Side-chain preferences of a minibinder at the GliP carrier domain

A surface that combines exposed hydrocarbon with charged groups poses two chemical problems at once: a binder has to cover the nonpolar parts, and it has to compensate any charge that it deprives of water. The site considered here, on the carrier domain of the nonribosomal peptide synthetase GliP from Aspergillus fumigatus, is such a surface. It is largely helical, with isoleucines and aromatic rings lying among arginines and an aspartate.

The target sequence is RRLVGILQREMATCLGVSLDEFPCSVSFFEAGGDSIQAWRLSRQLKRVGLEVPICNIFDHPTAQDLAQRLYRQV

The starting design, a minibinder of 89 residues, is SRRIRIQLDIADLYFKNPELIRSPELGVEMLEDTLDVLKEAAKTDSEEEVRRSARRLLEILDIAEGNSDEKIREGAREVRKRLEEFVPQ

A model of the two together, with the target as the first chain:
């Protein structure tokens, strides 16, 4: 399952940046995200069918790492 | 649990700094989500930890009920009602 692309797109959308400017290895927070935006991301991911507690975003702040965490959860 | 602690920290920051609120609807959604996270935490946290988390949420609800926006105040009252049904005080 290719979760990295979904997470990358949703993170970039939340940050208001283009997908090209948000590689899967870049931290959501280094790209300008804050804790309220991380909460919004968690809510948006739930809307698209991904249960991602906010603590997972803080612990795994790149699309690559977060996808890897979610693979273990499934 | 860590999830509810982080959620409460964010909600606390949000309502103590209302200039950070982008819309009243988002504020209400945050309160509703915080209650949902508390309910999930109650499945694994001790009764004392759940009561402590509930007290923190009640304090945040007190702040939200003083917000200038009526939608936020009304949403806070509804979340308070549901919290008290879940963790009677």
């Amino acid at each position: 399952r290719r979760l990295v692309g979904i997470l990358q797109r949703e993170m970039a959308t939340c940050l208001g940046v283009s997908l090209d400017e948000f590689p899967c290895s870049v931290s959501f927070f280094e790209a300008g995200g804050d804790s309220i935006q991380a909460w919004r991301l968690s809510r948006q991911l739930k809307r698209v069918g991904l249960e991602v507690p906010i603590c997972n975003i803080f612990d795994h702040p790149t699309a690559q790492d977060l996808a890897q965490r979610l693979y273990r959860q499934v | 649990s860590r999830r509810i602690r982080i959620q409460l920290d964010i909600a606390d920051l949000y309502f103590k700094n209302p200039e950070l609120i982008r819309s009243p609807e988002l504020g209400v959604e945050m309160l509703e989500d915080t209650l949902d996270v508390l309910k999930e935490a109650a499945k694994t946290d001790s009764e004392e930890e759940v009561r402590r988390s509930a007290r923190r949420l009640l304090e945040i609800l007190d702040i939200a009920e003083g917000n200038s926006d009526e939608k936020i105040r009304e949403g806070a009252r509804e979340v308070r009602k549901r919290l008290e049904e879940f963790v009677p005080q």

All structures and binding effects described here are computed rather than measured. Each candidate makes one change to the running best, which is initially the starting design, and is compared with it.

Once D33I is in the binder's second helix, predicted affinity is far lower. The aspartate accepts a hydrogen bond from target W39 and lies against target R43, with which it forms a salt bridge. Isoleucine can supply neither polar interaction, which may be why the variant cannot be placed reliably on the target.

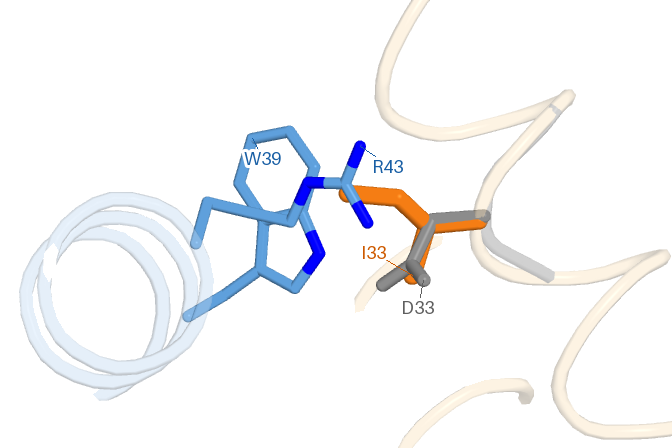
D33I is overlaid on the earlier design's pose, with the old side chain in gray, the new one in orange and target W39 and R43 in blue. Here and below, any dashes link polar atoms that lie close in one sampled model; the discussion ignores those that don't recur across predictions.

Versus the running best, the R3N variant is predicted to be the stronger binder. The arginine, in the binder's first helix, simply rests on target P53. Asparagine keeps that contact, adds one with target C55 and hydrogen bonds to the target backbone at I54 and C55. Its short amide appears well matched to this accessible stretch of main chain, and R3N is carried forward.

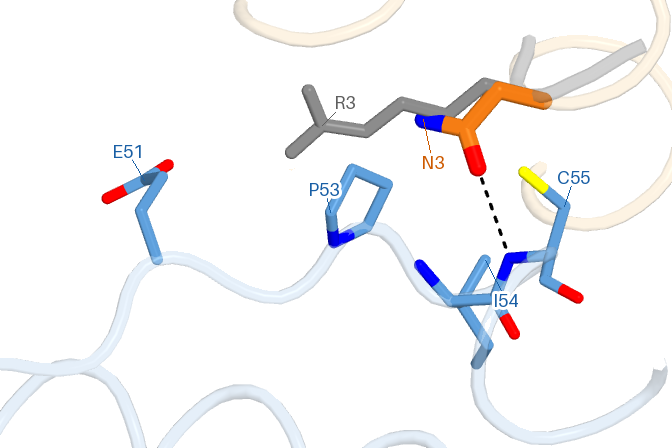
R3N is shown with target E51, P53, I54 and C55.

What I10Q is predicted to produce is much weaker binding. From the first helix, the isoleucine reaches into a mostly nonpolar patch formed by target S35, I36, W39, I54 and F58. With glutamine, no dependable complex emerges, plausibly because an amide is costly to bury among these residues.

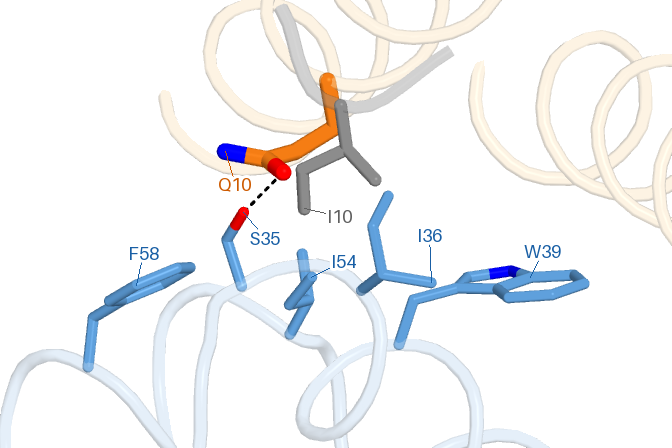
I10Q is shown among target S35, I36, W39, I54 and F58.

The I6M variant is expected to show weaker binding than the running best. This isoleucine of the first helix contacts target I54, C55 and F58, whereas methionine retains only C55 and F58. Both side chains are hydrophobic, so the loss probably reflects shape, with the branched one fitting better beside I54.

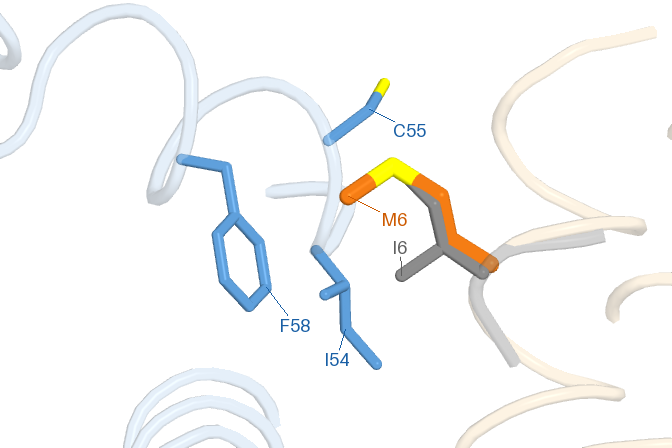
I6M appears beside target I54, C55 and F58.

With L13H in the sequence, affinity is expected to be essentially unchanged. The leucine, further along the first helix, only grazes target S35, and histidine makes similarly marginal contact with target I36. Neither seems engaged enough to matter much, and the running best keeps its leucine.

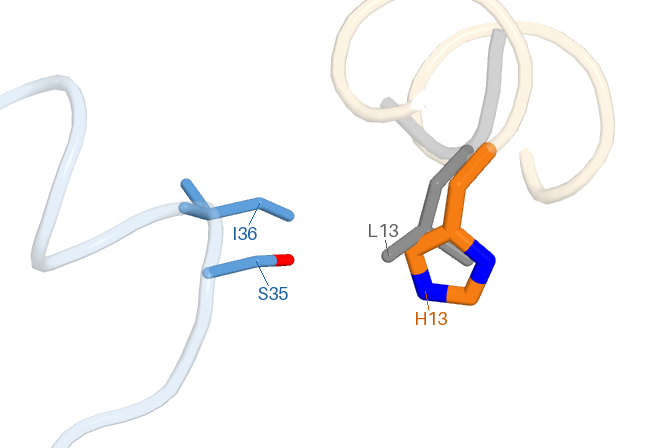
L13H is drawn with target S35 and I36.

Compared with the running best, the Y14W variant is predicted to be the weaker binder. Tyrosine at this first-helix position lies against target I36, and tryptophan preserves that contact while extending to target W39. The contacts do not explain the decline, but they show that touching more of the target need not help.

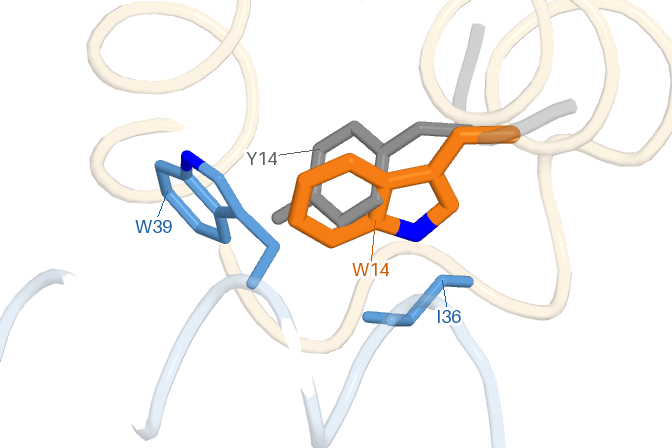
Y14W is shown beside target I36 and W39.

What R2F produces is far weaker predicted binding. The arginine, at the start of the first helix, forms a salt bridge with target D59. Phenylalanine has no charge to offer, and the variant's position on the target becomes uncertain, suggesting that the ion pair helps to secure this end of the helix.

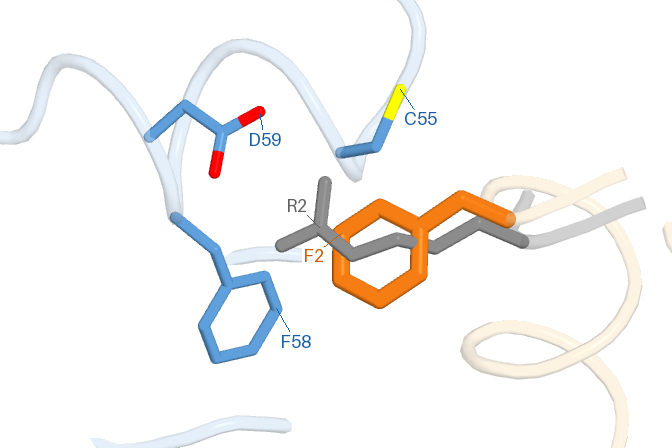
R2F appears with target C55, F58 and D59.

The E29W variant is expected to bind far more weakly than the running best. From the second helix, the glutamate lies against target W39 and forms salt bridges with target R43 and R47. The tryptophan variant yields no trustworthy arrangement of the two proteins. Lost charge, added bulk or both could be responsible, and this candidate alone cannot separate them.

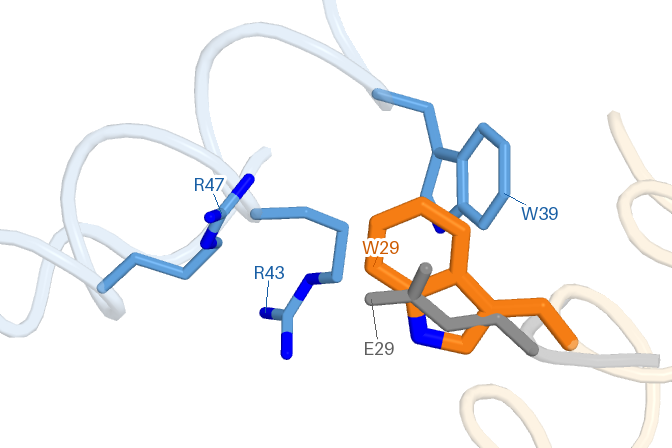
E29W is drawn with target W39, R43 and R47.

Once N3M is in the sequence, computed affinity is lower. Methionine touches target P53, I54 and C55 but cannot reproduce the asparagine's hydrogen bonds to the backbone. Elsewhere, binder I6 loses contact with target I54, and binder D33 no longer nestles against target R43. The amide may therefore help to set the alignment of the wider interface.

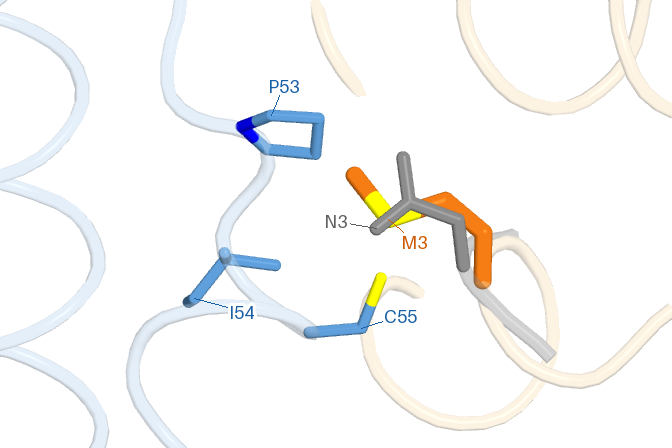
N3M is shown beside target P53, I54 and C55.

Versus the running best, the E29Q variant is predicted to be about as good a binder. Glutamine gives up the salt bridges to target R43 and R47, yet stays against target W39 and both contacts and hydrogen bonds to R43. A neutral polar residue of similar size thus seems sufficient, which points to bulk or lost hydrogen bonding as the difficulty with tryptophan. The binder retains E29.

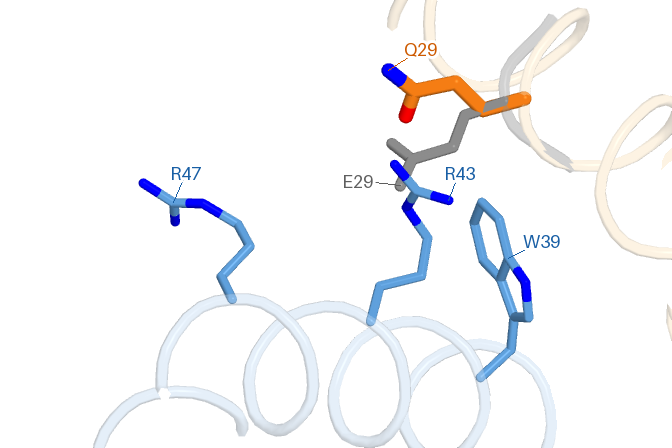
E29Q appears with target W39, R43 and R47.

What N3F produces, where the target is concerned, is weaker predicted binding. Like methionine, phenylalanine covers target P53, I54 and C55 without hydrogen bonding to the main chain. Two quite different hydrophobic residues now fall short of asparagine, supporting the inference that its polar contacts are what count.

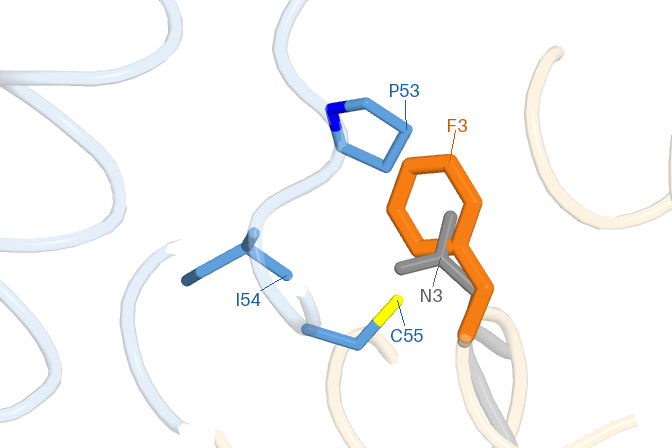
N3F is drawn beside target P53, I54 and C55.

The I10N variant is predicted to show much weaker binding than the running best. Where isoleucine sits among target S35, I36, W39, I54 and F58, asparagine leaves the binding geometry unresolved. Since the shorter amide fares as poorly as glutamine, polarity is a likelier cause than length.

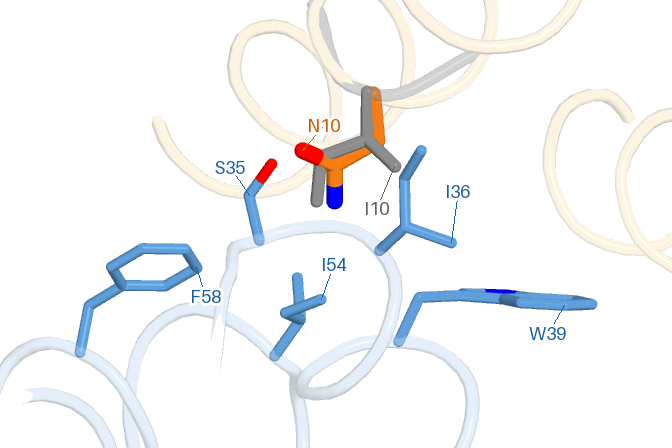
I10N is overlaid on the earlier design's pose, with target S35, I36, W39, I54 and F58.

With I6F in place, modelled affinity is lower. The ring maintains the isoleucine's contacts with target C55 and F58 but loses target I54, just as methionine does. A larger hydrophobic side chain is apparently no substitute for a compact, branched one here.

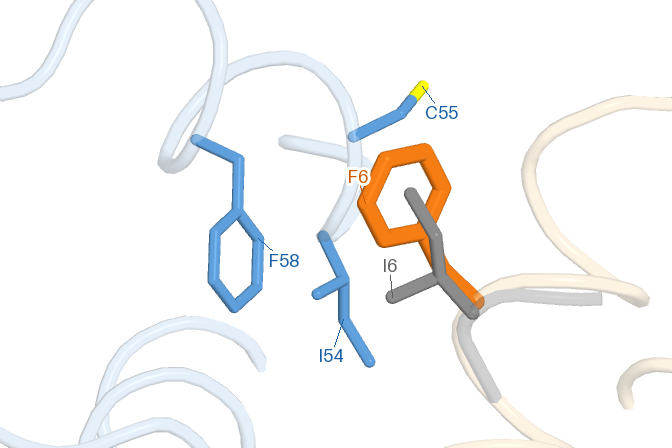
I6F is shown with target I54, C55 and F58.

Against the running best, the L20N variant is expected to be the tighter binder. The residue lies in the loop between the binder's first two helices and touches target I36 both before and after the change, so the contacts leave the gain unexplained. Asparagine may better suit the loop's conformation or its exposure to water. L20N joins R3N in the running best.

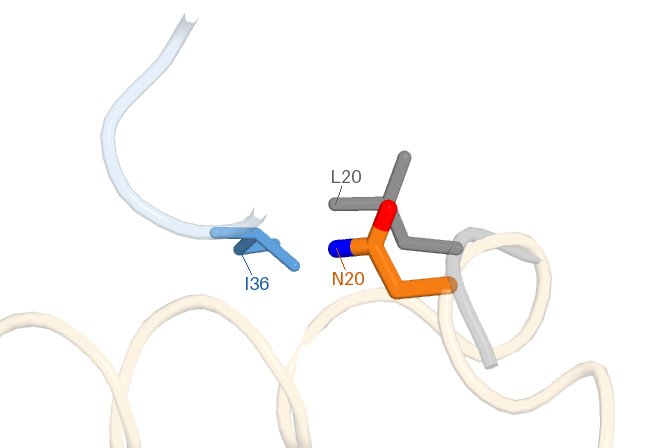
L20N appears beside target I36.

What E29W produces, now in the design carrying L20N, is weaker predicted binding. This time the complex can be modelled, and the indole rests on target R43 alone, without the glutamate's contact with target W39 or its salt bridges to target R43 and R47. The tolerated glutamine keeps both the W39 contact and a polar link to R43, so tryptophan probably suffers from providing neither.

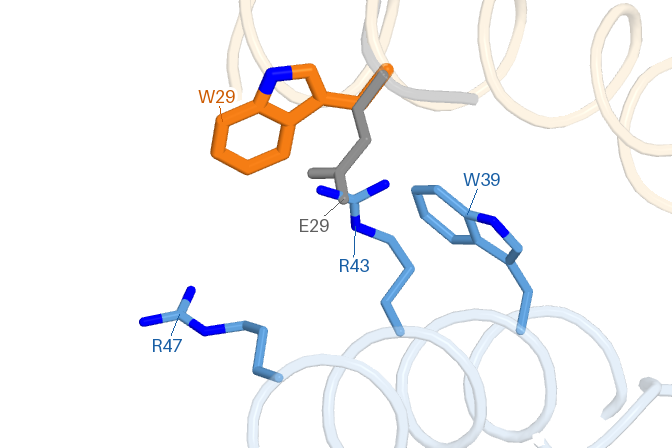
E29W is shown beside target W39, R43 and R47.

The I10V variant is expected to bind on par with the running best. Valine, one carbon smaller, still meets target S35 and I36 but no longer reaches target W39, I54 or F58. Taken with the two amide variants, this suggests that nonpolar character matters more here than the full set of contacts. The isoleucine stays.

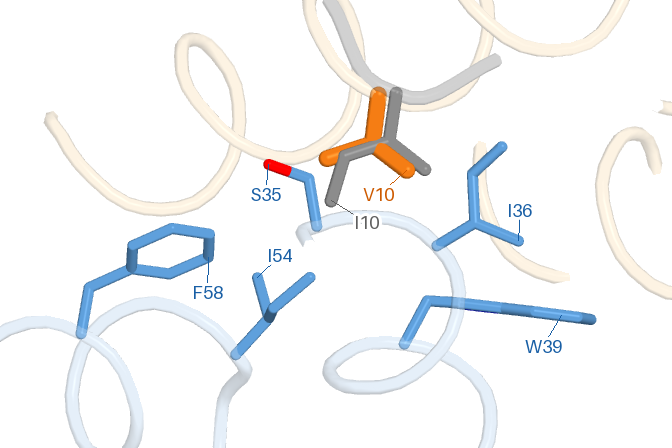
I10V is drawn among target S35, I36, W39, I54 and F58.

Once D33K is in the sequence, predicted affinity falls sharply. Lysine can neither accept the aspartate's hydrogen bond from target W39 nor pair with target R43, and no reliable bound structure is obtained. Repulsion from R43 may contribute, but uncharged isoleucine is also very damaging, so the missing carboxylate is the simplest common explanation.

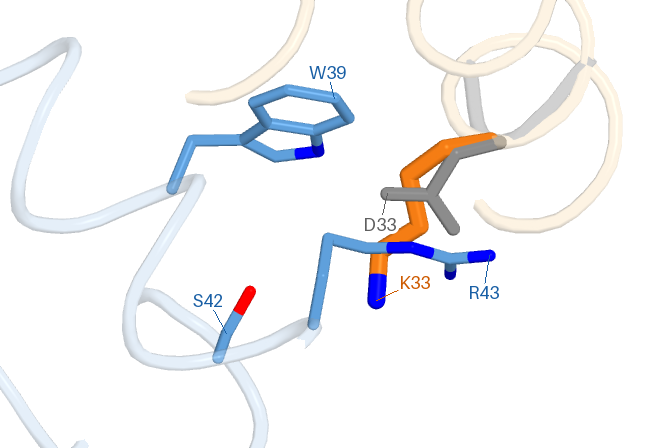
D33K is overlaid on the earlier design's pose, with target W39, S42 and R43.

Versus the running best, the L26E variant is predicted to be the stronger binder. The leucine, in the second helix, lies against target W39. Glutamate preserves that contact and adds a salt bridge to target R40, which also gains a backbone hydrogen bond with binder N20. The likely advantage is that glutamate offers methylene groups to the ring and a charge to the neighbouring arginine. L26E is carried forward.

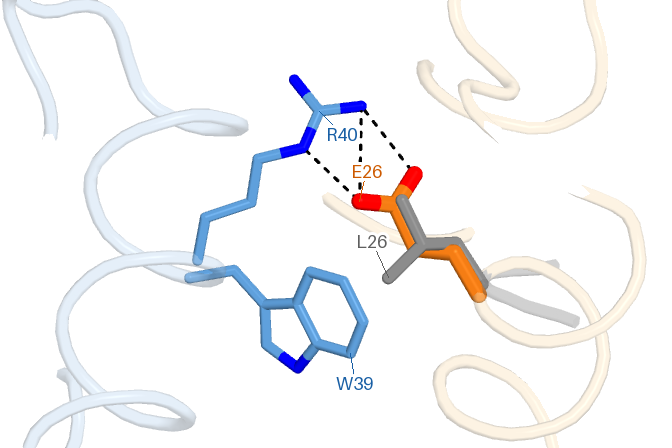
L26E is shown with target W39 and R40.

The best design overall is R3N+L20N+L26E, which has a confidently modelled interface and is predicted to bind far better than the starting design. Its sequence is SRNIRIQLDIADLYFKNPENIRSPEEGVEMLEDTLDVLKEAAKTDSEEEVRRSARRLLEILDIAEGNSDEKIREGAREVRKRLEEFVPQ

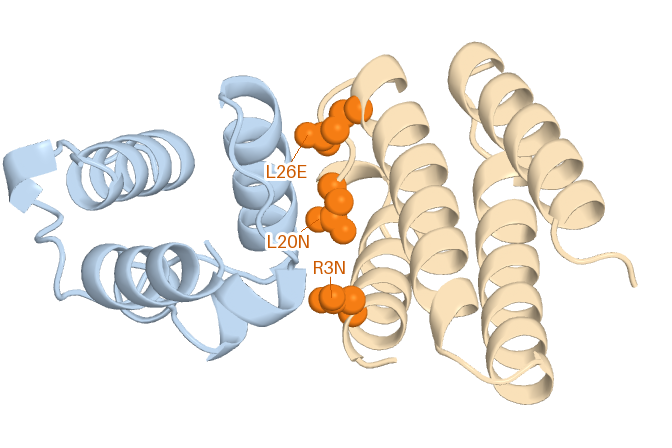
The whole final complex is shown with the target in pale blue, the binder in pale orange and the side chains that differ from the start as orange spheres.

Along the binder's first helix, the predictions favor compact hydrophobic residues next to a polar N-terminal end. Position 10 takes isoleucine or valine against the patch around target I36, and position 6 does best with isoleucine against target I54, C55 and F58. Arginine at position 2 pairs with target D59, while asparagine at position 3 hydrogen bonds to the target backbone at C55. Around target I36, tyrosine is preferred to tryptophan at binder position 14 and asparagine to leucine at loop position 20, whereas position 13 accepts leucine or histidine.

Along the second helix, the predictions favor polar, mostly acidic side chains that surround target W39, together with binder M30, while engaging the target's arginines. Binder E26 pairs with target R40, binder D33 with target R43, and binder E29 with target R43 and R47, although glutamine serves about as well at position 29. The changes most clearly disfavored are loss of the original charge at binder position 2 or 33, an amide at position 10 and tryptophan at position 29, followed by methionine or phenylalanine at position 3 or 6. Across these candidates, predicted binding benefits more from matching the local chemistry than from adding hydrophobic bulk.